Mutating an antibody Fv against a DUF2845 protein

The target was a DUF2845 domain-containing protein from Alphaproteobacteria, and the sequence used may be a single domain of it. The site combined a strand bearing hydrophobic and acidic side chains with a neighbouring helical surface.

Target sequence: MQITVVALMCHTLASIPQPVCREEIVVKDEMPMQACMLSQPAIADWKRRSIFSGDQWKVSRIKCVPGDYVVKGAI

Starting Fv: VH: QVQLVQSGAEVKKPGASVKVSCKASGYSSDIFTISWVRQAPGQGLEWMGWISPSDGDTSYNQKLQGRVTMTTDTSTSTAYMELRSLRSDDTAVYYCARSGFILPYNLLYWGQGTLVTVSS VL: DIVMTQSPDSLAVSLGERATINCKSSQSLYNSSYKMNALTWYQQKPGQPPKLLIYWASYRASGVPDRFSGSGSGTDFTLTISSLQAEDVAVYYCQSGLYDPQTFGQGTKLEIK

A model of the two together, with the target as the first chain:
Amino acid sequence: MQITVVALMCHTLASIPQPVCREEIVVKDEMPMQACMLSQPAIADWKRRSIFSGDQWKVSRIKCVPGDYVVKGAI
Amino acid sequence: QVQLVQSGAEVKKPGASVKVSCKASGYSSDIFTISWVRQAPGQGLEWMGWISPSDGDTSYNQKLQGRVTMTTDTSTSTAYMELRSLRSDDTAVYYCARSGFILPYNLLYWGQGTLVTVSS
Amino acid sequence: DIVMTQSPDSLAVSLGERATINCKSSQSLYNSSYKMNALTWYQQKPGQPPKLLIYWASYRASGVPDRFSGSGSGTDFTLTISSLQAEDVAVYYCQSGLYDPQTFGQGTKLEIK
């Protein structure tokens, strides 16, 4: 099925204990839901090649959504 | 929409080389492996190898005896397959195919195929 | 190398009847990272490139009719068409996706009886 892979990317600031987080669309592609739920290695590879490659960025959560997804905070 | 468009048919003599192109559109092309598969007339599918555009890594079918080279040009979203020292049994339709995100061996999208005829 | 063996080599089935194609691998296709079997089925109609039907042994690709199903595990896999239609005339290939070199079955030609 077509699945949108969404990563909750969180940035830690040394002066503030609460992380700042935003949702990012990693990919929308054909995959089984079960494979998407085990996709941490593919997500880590994607992170390394993205603007989120720095150690200040963490993948807090992965969402696997059938079909389209509108990221939160896109205002 | 994901689309793979291949270069046109070619006629070659034994001993020559052929280079087939595969232009990708409708997705970010640098994270997906491109595989090449050929099919001789009336025969089954034979995997030739794959290339990863992001790092240039490749894997080739050893039965091709080092006669194949796969490359990419990320600026044009195009993958290439070159087969050298052509023989008559290299006559086939050559396909490019894009992998899925999770596992590079599932060939989700296929080019239209390129007929390469090797005759003396 | 993983050897993929399909049976039968050719098959004739009446419209509306069930078609069954078997694929056997020389070693287990279980992928421990994804906890699924790395077995893919393709359909190739005359004059066309192959088309993905089933991946990970049992998952239908988007746009594939639900009359197509895949089953099996380890070394033994089955493609089933529950009610054959005229448009299903094709050659069907299984493929191992476990590691390189990637290998295809020899193909099974499906015809209308």
């Amino acid at each position: 099925m077509q699945i949108t892979v969404v990563a909750l990317m969180c940035h830690t600031l040394a002066s503030i204990p609460q992380p700042v987080c935003r949702e990012e669309i990693v990919v929308k592609d054909e995959m089984p839901m079960q494979a998407c739920m085990l996709s941490q290695p593919a997500i880590a590879d994607w992170k390394r090649r993205s603007i989120f490659s720095g150690d200040q960025w963490k993948v807090s959560r992965i969402k696997c959504v059938p079909g389209d997804y509108v990221v939160k905070g896109a205002i | 929409q994901v689309q793979l468009v291949q270069s046109g048919a070619e006629v070659k003599k034994p001993g020559a080389s052929v280079k087939v192109s595969c232009k990708a559109s409708g997705y970010s092309s640098d994270i997906f492996t491109i595989s090449w598969v050929r099919q001789a007339p009336g025969q089954g599918l034979e995997w030739m190898g794959w290339i990863s555009p992001s790092d240039g890594d490749t894997s080739y079918n050893q039965k091709l005896q080092g006669r194949v080279t796969m490359t990419t040009d990320t600026s044009t979203s195009t993958a290439y397959m070159e087969l050298r020292s052509l023989r008559s049994d290299d006559t086939a339709v050559y396909y490019c195919a894009r992998s899925g995100f999770i596992l590079p061996y599932n060939l989700l999208y296929w080019g239209q195929g390129t007929l390469v005829t090797v005759s003396s | 190398d993983i050897v993929m063996t399909q049976s039968p080599d050719s098959l004739a089935v009446s419209l509306g009847e069930r078609a069954t194609i078997n694929c056997k691998s020389s070693q287990s296709l279980y992928n421990s990272s994804y906890k699924m079997n790395a077995l893919t089925w393709y359909q190739q109609k005359p004059g066309q490139p192959p088309k993905l039907l089933i991946y990970w042994a049992s998952y239908r690709a988007s746009g594939v009719p639900d009359r197509f199903s895949g089953s099996g595990s380890g070394t033994d896999f089955t493609l089933t068409i529950s009610s054959l239609q005229a448009e299903d005339v094709a050659v069907y290939y299984c493929q191992s996706g476990l590691y390189d070199p990637q290998t295809f079955g020899q193909g099974t030609k499906l015809e209308i009886k």

Numbering is sequential along each chain. Binder residues carry VH or VL, and residues without a chain label belong to the target. All structures and effects on binding were predicted, not measured, and may be mistaken.

In the starting model, CDR-H3 occupied the middle of the site. VH Phe101 lay against Val26, Val27, Met31, Ala42 and Ile43, VH Ile102 covered Met31, Ala35 and Ser39, and VH Arg98 formed a salt bridge with Asp29. On one flank, VH Ser54 and VH Asp55 engaged Arg49. On the other, mostly aromatic VL side chains lined the stretch from Glu30 to Leu38. This design was the first reference, and each mutant was built from and compared with the reference current at the time.

The first mutant combined VH I102R with VL Y59V and came out behind in the prediction. It could not be placed reliably on the target, so its contacts were unknown. Arginine may have been too long and charged for the largely nonpolar patch at Met31 and Ala35, while valine could not supply the hydrogen bond that VL Tyr59 had made to Gln34.

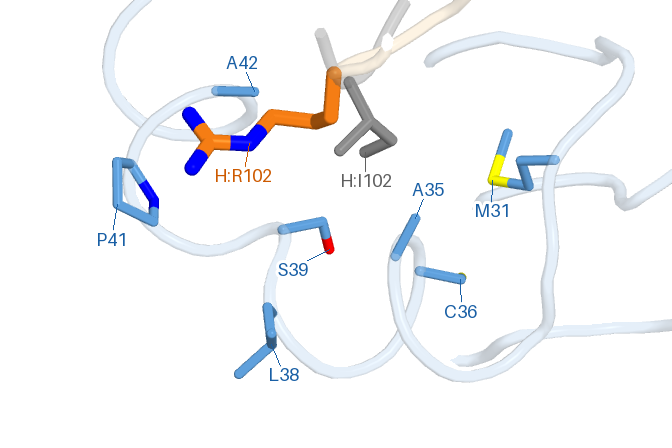
VH I102R near Met31, Ala35 and Ser39, with the old side chain gray, the new one orange and target residues blue. The close-ups each come from a single predicted structure, whose polar contacts are dashed; the text counts only contacts that most of the models share.

For VL Y34E, M36L and S62F, the predicted effect was negative, again without a dependable model. In the reference, VL Tyr34 and VL Met36 together covered Gln34, Ala35 and Leu38, and VL Ser62 hydrogen-bonded to Glu30. A charge beside the nonpolar helix face and the loss of the serine hydroxyl were both plausible costs.

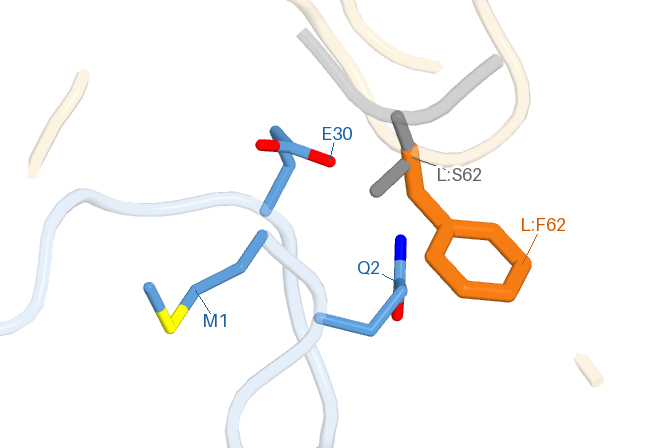
VL S62F with target Met1, Gln2 and Glu30.

VH S52R with VL S33T came out ahead in the prediction. VH Ser52 had made no lasting contact, whereas the longer arginine lay against Arg49. VL Thr33 grazed Pro41 as well as Leu38, which the serine had already brushed. Arginines can stack despite their like charges, so the added contact may have outweighed the repulsion, though neither mutation was tested alone. Both entered the reference.

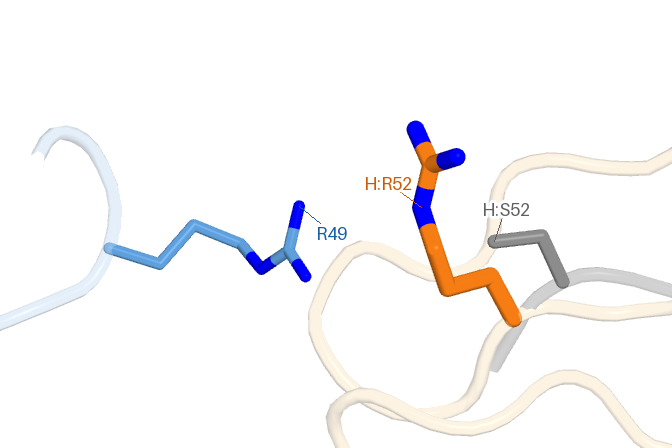
VH S52R beside target Arg49.

Pairing VH L108A with VL Y55S had a negative predicted effect. VH Leu108 had rested on Glu30, which alanine no longer held. The framework residue VL Tyr55 had spanned Glu30, Met31 and Pro32, hydrogen-bonding to Glu30 and the Met31 backbone, but serine only skimmed Pro32. Shortening both side chains probably left this stretch poorly covered.

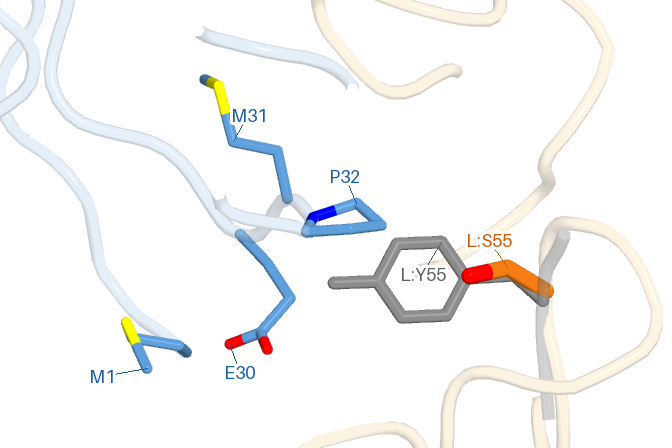
VL Y55S with target Glu30, Met31 and Pro32.

The mutant carrying VH F101E and I102W came out far behind in the prediction and gave no trustworthy placement. Glutamate replaced the ring at the hydrophobic centre of the site with a negative charge near Asp29, and tryptophan added bulk where isoleucine had met Met31, Ala35 and Ser39. Either could have disrupted the fit of CDR-H3.

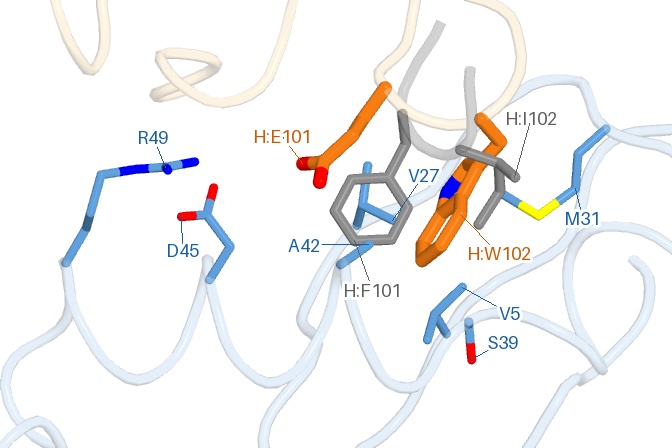
VH F101E and I102W among target Val27, Met31, Ser39 and Ala42.

When VH I102W was combined with VL S62A instead, the predicted effect was strongly negative. The binding geometry was again uncertain. Alanine lacked the hydroxyl that VL Ser62 had offered Glu30, but the tryptophan shared with the previous mutant raised the suspicion that it was too large for the space beside the helix.

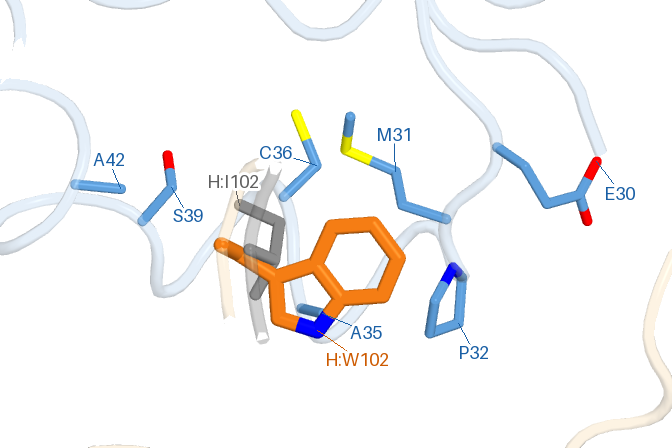
VH I102W with target Met31, Ala35, Cys36 and Ser39.

VH S28T and VL A61F together had a positive predicted effect. VH position 28 made no stable contact before or after. VL Ala61 had scarcely reached Glu30, whereas phenylalanine settled against it. Meanwhile VL Tyr55 let go of Glu30, and VL Ser62 lost its backbone hydrogen bond to that residue. Covering the glutamate with a ring may have more than repaid those losses. This mutant became the reference.

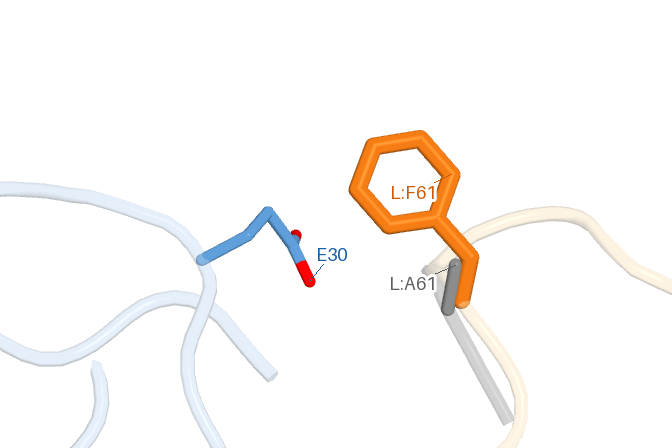
VL A61F beside target Glu30.

With VH F32N, VL K35S and VL Y59L, the design came out far behind in the prediction. VH Phe32 had covered Val27 and Asp29, and asparagine offered only a hydrogen bond to Asp29. VL Ser35 lost the lysine's faint contact with Gln34, while VL Leu59 stayed on Pro32 without the tyrosine's hydrogen bond to Gln34. The new polar contact, and VH Phe101 reaching Val5, apparently did not offset the combined losses.

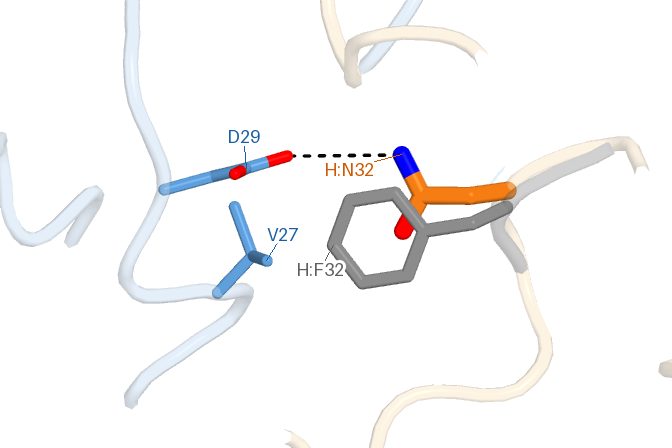
VH F32N with target Val27 and Asp29.

The predicted effect of VH G100L plus I102L was negative. VH Leu102 kept the partners of the isoleucine, and VH Leu100 leaned on Glu30 where glycine had only grazed Asp29. VL Tyr55 regained Glu30, but VH Phe101 exchanged its contact with Met31 for one with Asp29. These contacts did not clearly explain the result; the loop may have depended on the backbone freedom of glycine.

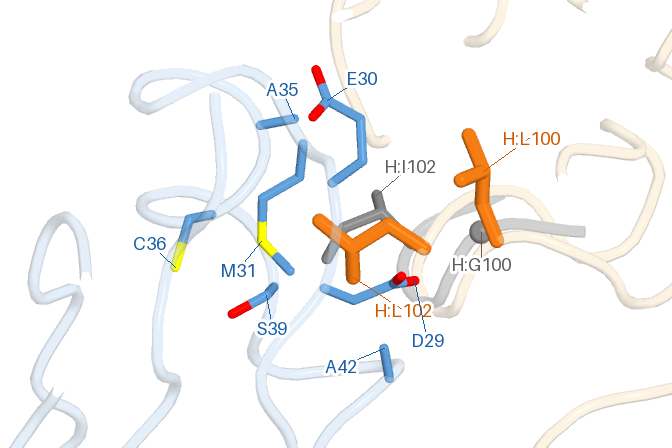
VH G100L and I102L with target Asp29, Glu30, Met31 and Ala35.

VL Y34L with S62Y came out well behind in the prediction, a large setback. VL Tyr34 had lain across Ala35 and Leu38, while leucine merely brushed Leu38. Tyrosine at VL position 62 made only the marginal Glu30 contact that serine had by then. Although VL Tyr55 recovered Glu30, VL Met36 lost Gln34 and VH Phe32 lost Asp29, which suggested a loosening that extended beyond the helix face.

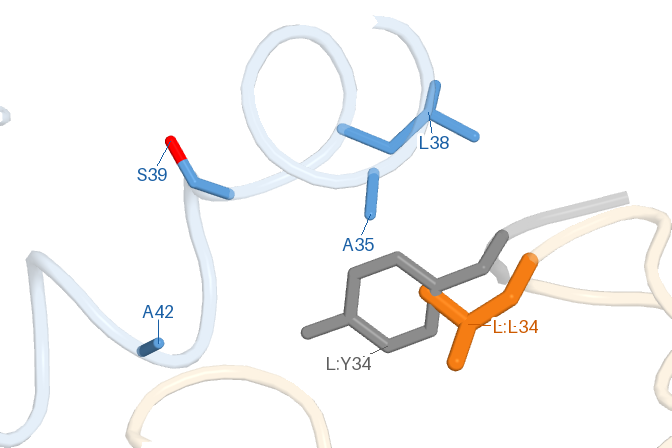
VL Y34L with target Ala35, Leu38 and Ser39.

A mutant with VH I31V, G100V and I102V had a strongly negative predicted effect. VH Val31 still met Val27, VH Val100 reached Met31, and VH Val102 added Cys36 to the isoleucine's partners. However, the Fv shifted on the target: VH Phe101 left Met31 and gained Trp46, VH Leu103 met Pro32 and Ala35, and VL Tyr34 lost Ala35. A branched residue in place of glycine may have reshaped the loop unfavourably.

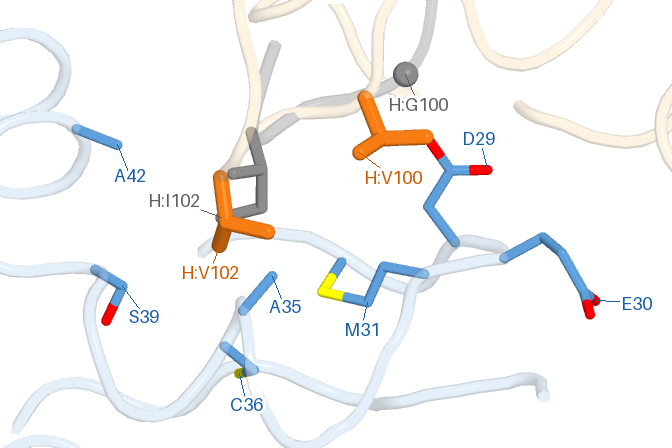
VH G100V and I102V with target Met31, Ala35, Cys36 and Ser39.

VH I31N with I102L came out about level in the prediction, and the reference was retained. Leucine again preserved the contacts with Met31, Ala35 and Ser39. VH Asn31 gave up the isoleucine's contact with Val27 for glancing ones with Trp46 and Arg49. Leucine thus seemed tolerable at VH position 102, which pointed to VH G100L as the likelier cost in the earlier pair.

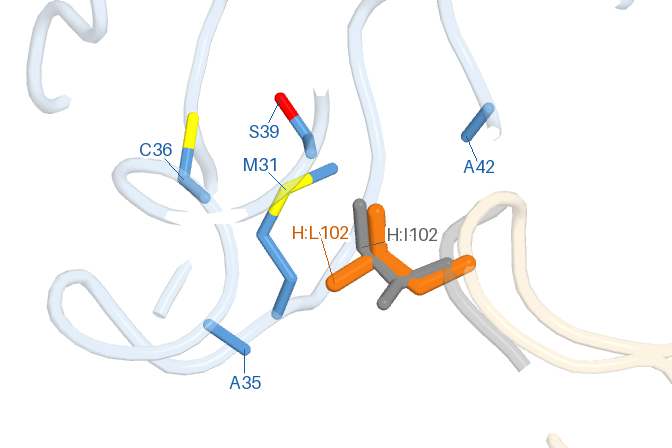
VH I102L with target Met31, Ala35 and Ser39.

For VH R52W, G100H and I102Q, the predicted effect was negative. Tryptophan stayed against Arg49 without the like charge, and VH Asp55 gained a salt bridge there. VH His100 hydrogen-bonded to the Glu30 backbone, and VH Gln102 kept Met31 and Ala35 while bonding to Ser39 and the Ala35 backbone. Apart from VH Phe32 losing Asp29, the contacts looked favourable and did not account for the outcome. Burying polar groups or replacing the glycine may have cost more than the new bonds returned.

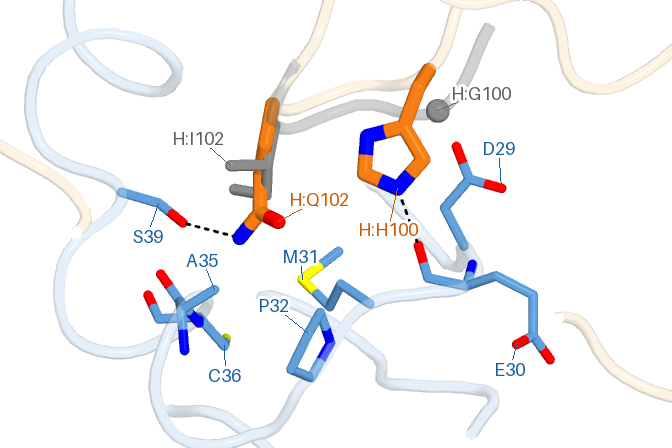
VH G100H and I102Q with target Glu30, Met31, Ala35 and Ser39.

VH F32H and VL Y59Q left the prediction essentially unchanged and were not kept. Histidine held Asp29 but not Val27, and glutamine held Pro32 without bonding to Gln34. VH Ser54 also lost its hydrogen bond to Arg49. The Val27 and Gln34 contacts therefore seemed dispensable, so their loss alone was unlikely to explain the large decline of the mutant containing VH F32N.

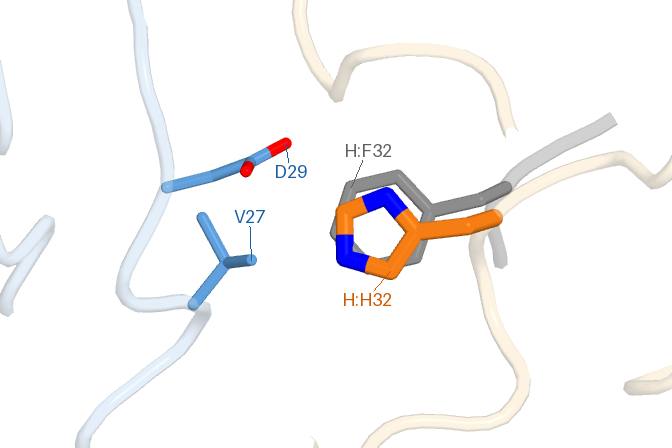
VH F32H with target Val27 and Asp29.

The predicted effect of VH S54Q with D55I was roughly neutral, so the reference stood. Serine had hydrogen-bonded to Arg49, while glutamine bonded to its backbone and lay alongside it. Isoleucine rested on Arg49 as the aspartate had. This edge of the site appeared to accept quite different side chains and not to require an acid.

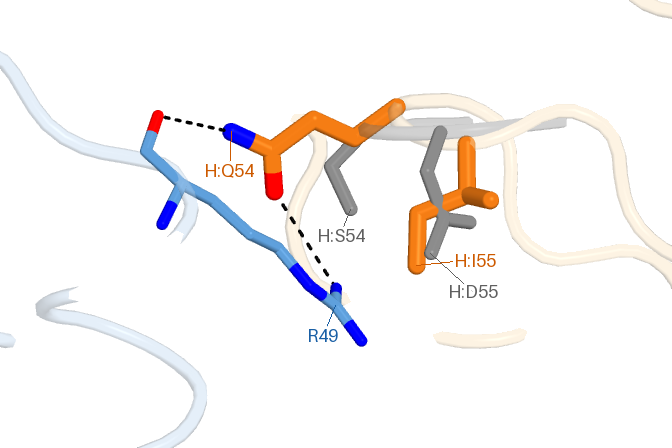
VH S54Q and D55I around target Arg49.

VH I31N, VH S99G and VL Q102L came out ahead in the prediction and were carried forward. VH Asn31 traded the contact with Val27 for a hydrogen bond to Arg49, as VH Ser54 lost its own. VH Phe101 gained Asp29 and Trp46 and released Met31. VH Gly99 lacked the serine's slight contact with Asp29, and VL position 102 had no steady contact in either form. Since VH I31N had earlier been part of a neutral mutant, its new companions may have helped indirectly by adjusting the loops.

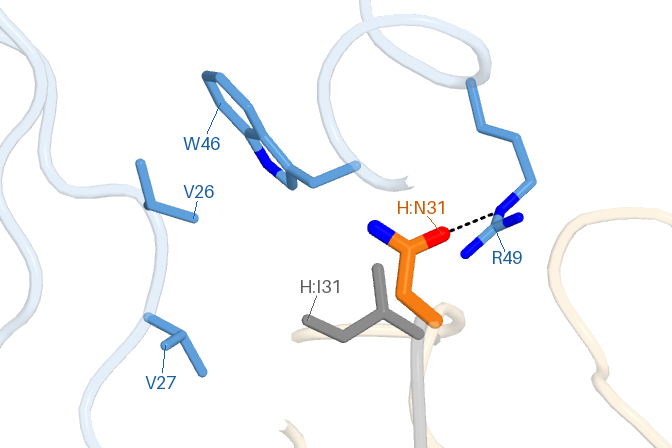
VH I31N with target Val27, Trp46 and Arg49.

That mutant was the best design overall and came out far ahead of the start in the prediction, with a confidently modelled interface. It carried VH S28T, I31N, S52R and S99G, together with VL S33T, A61F and Q102L.

Final Fv: VH: QVQLVQSGAEVKKPGASVKVSCKASGYTSDNFTISWVRQAPGQGLEWMGWIRPSDGDTSYNQKLQGRVTMTTDTSTSTAYMELRSLRSDDTAVYYCARGGFILPYNLLYWGQGTLVTVSS VL: DIVMTQSPDSLAVSLGERATINCKSSQSLYNSTYKMNALTWYQQKPGQPPKLLIYWASYRFSGVPDRFSGSGSGTDFTLTISSLQAEDVAVYYCQSGLYDPLTFGQGTKLEIK

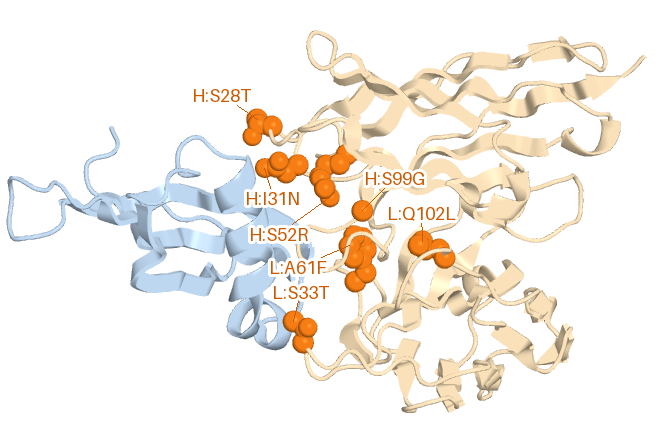
The final complex, with the target pale blue, the binder pale orange and side chains that differ from the start as orange spheres.

Because mutations always came in groups, preferences at single positions remained inferences. The predictions favoured a hydrophobic CDR-H3 centre, with VH Phe101 between strand and helix, isoleucine or leucine at VH position 102, and glycine at VH position 100. VH Arg98, never varied, supplied the salt bridge to Asp29. They also favoured aromatic cover from VL, with VL Tyr34 on Ala35 and Leu38, VL Tyr55 along Glu30 to Pro32, and VL Phe61 on Glu30. Around Arg49, the favoured design used a long side chain at VH position 52 and a hydrogen-bonding one at VH position 31, while VH positions 54 and 55 were permissive. The changes to avoid, by these predictions, were charge at VH positions 101 and 102, tryptophan at the latter, a larger residue in place of VH Gly100, and smaller ones in place of VL Tyr34 or VL Tyr55.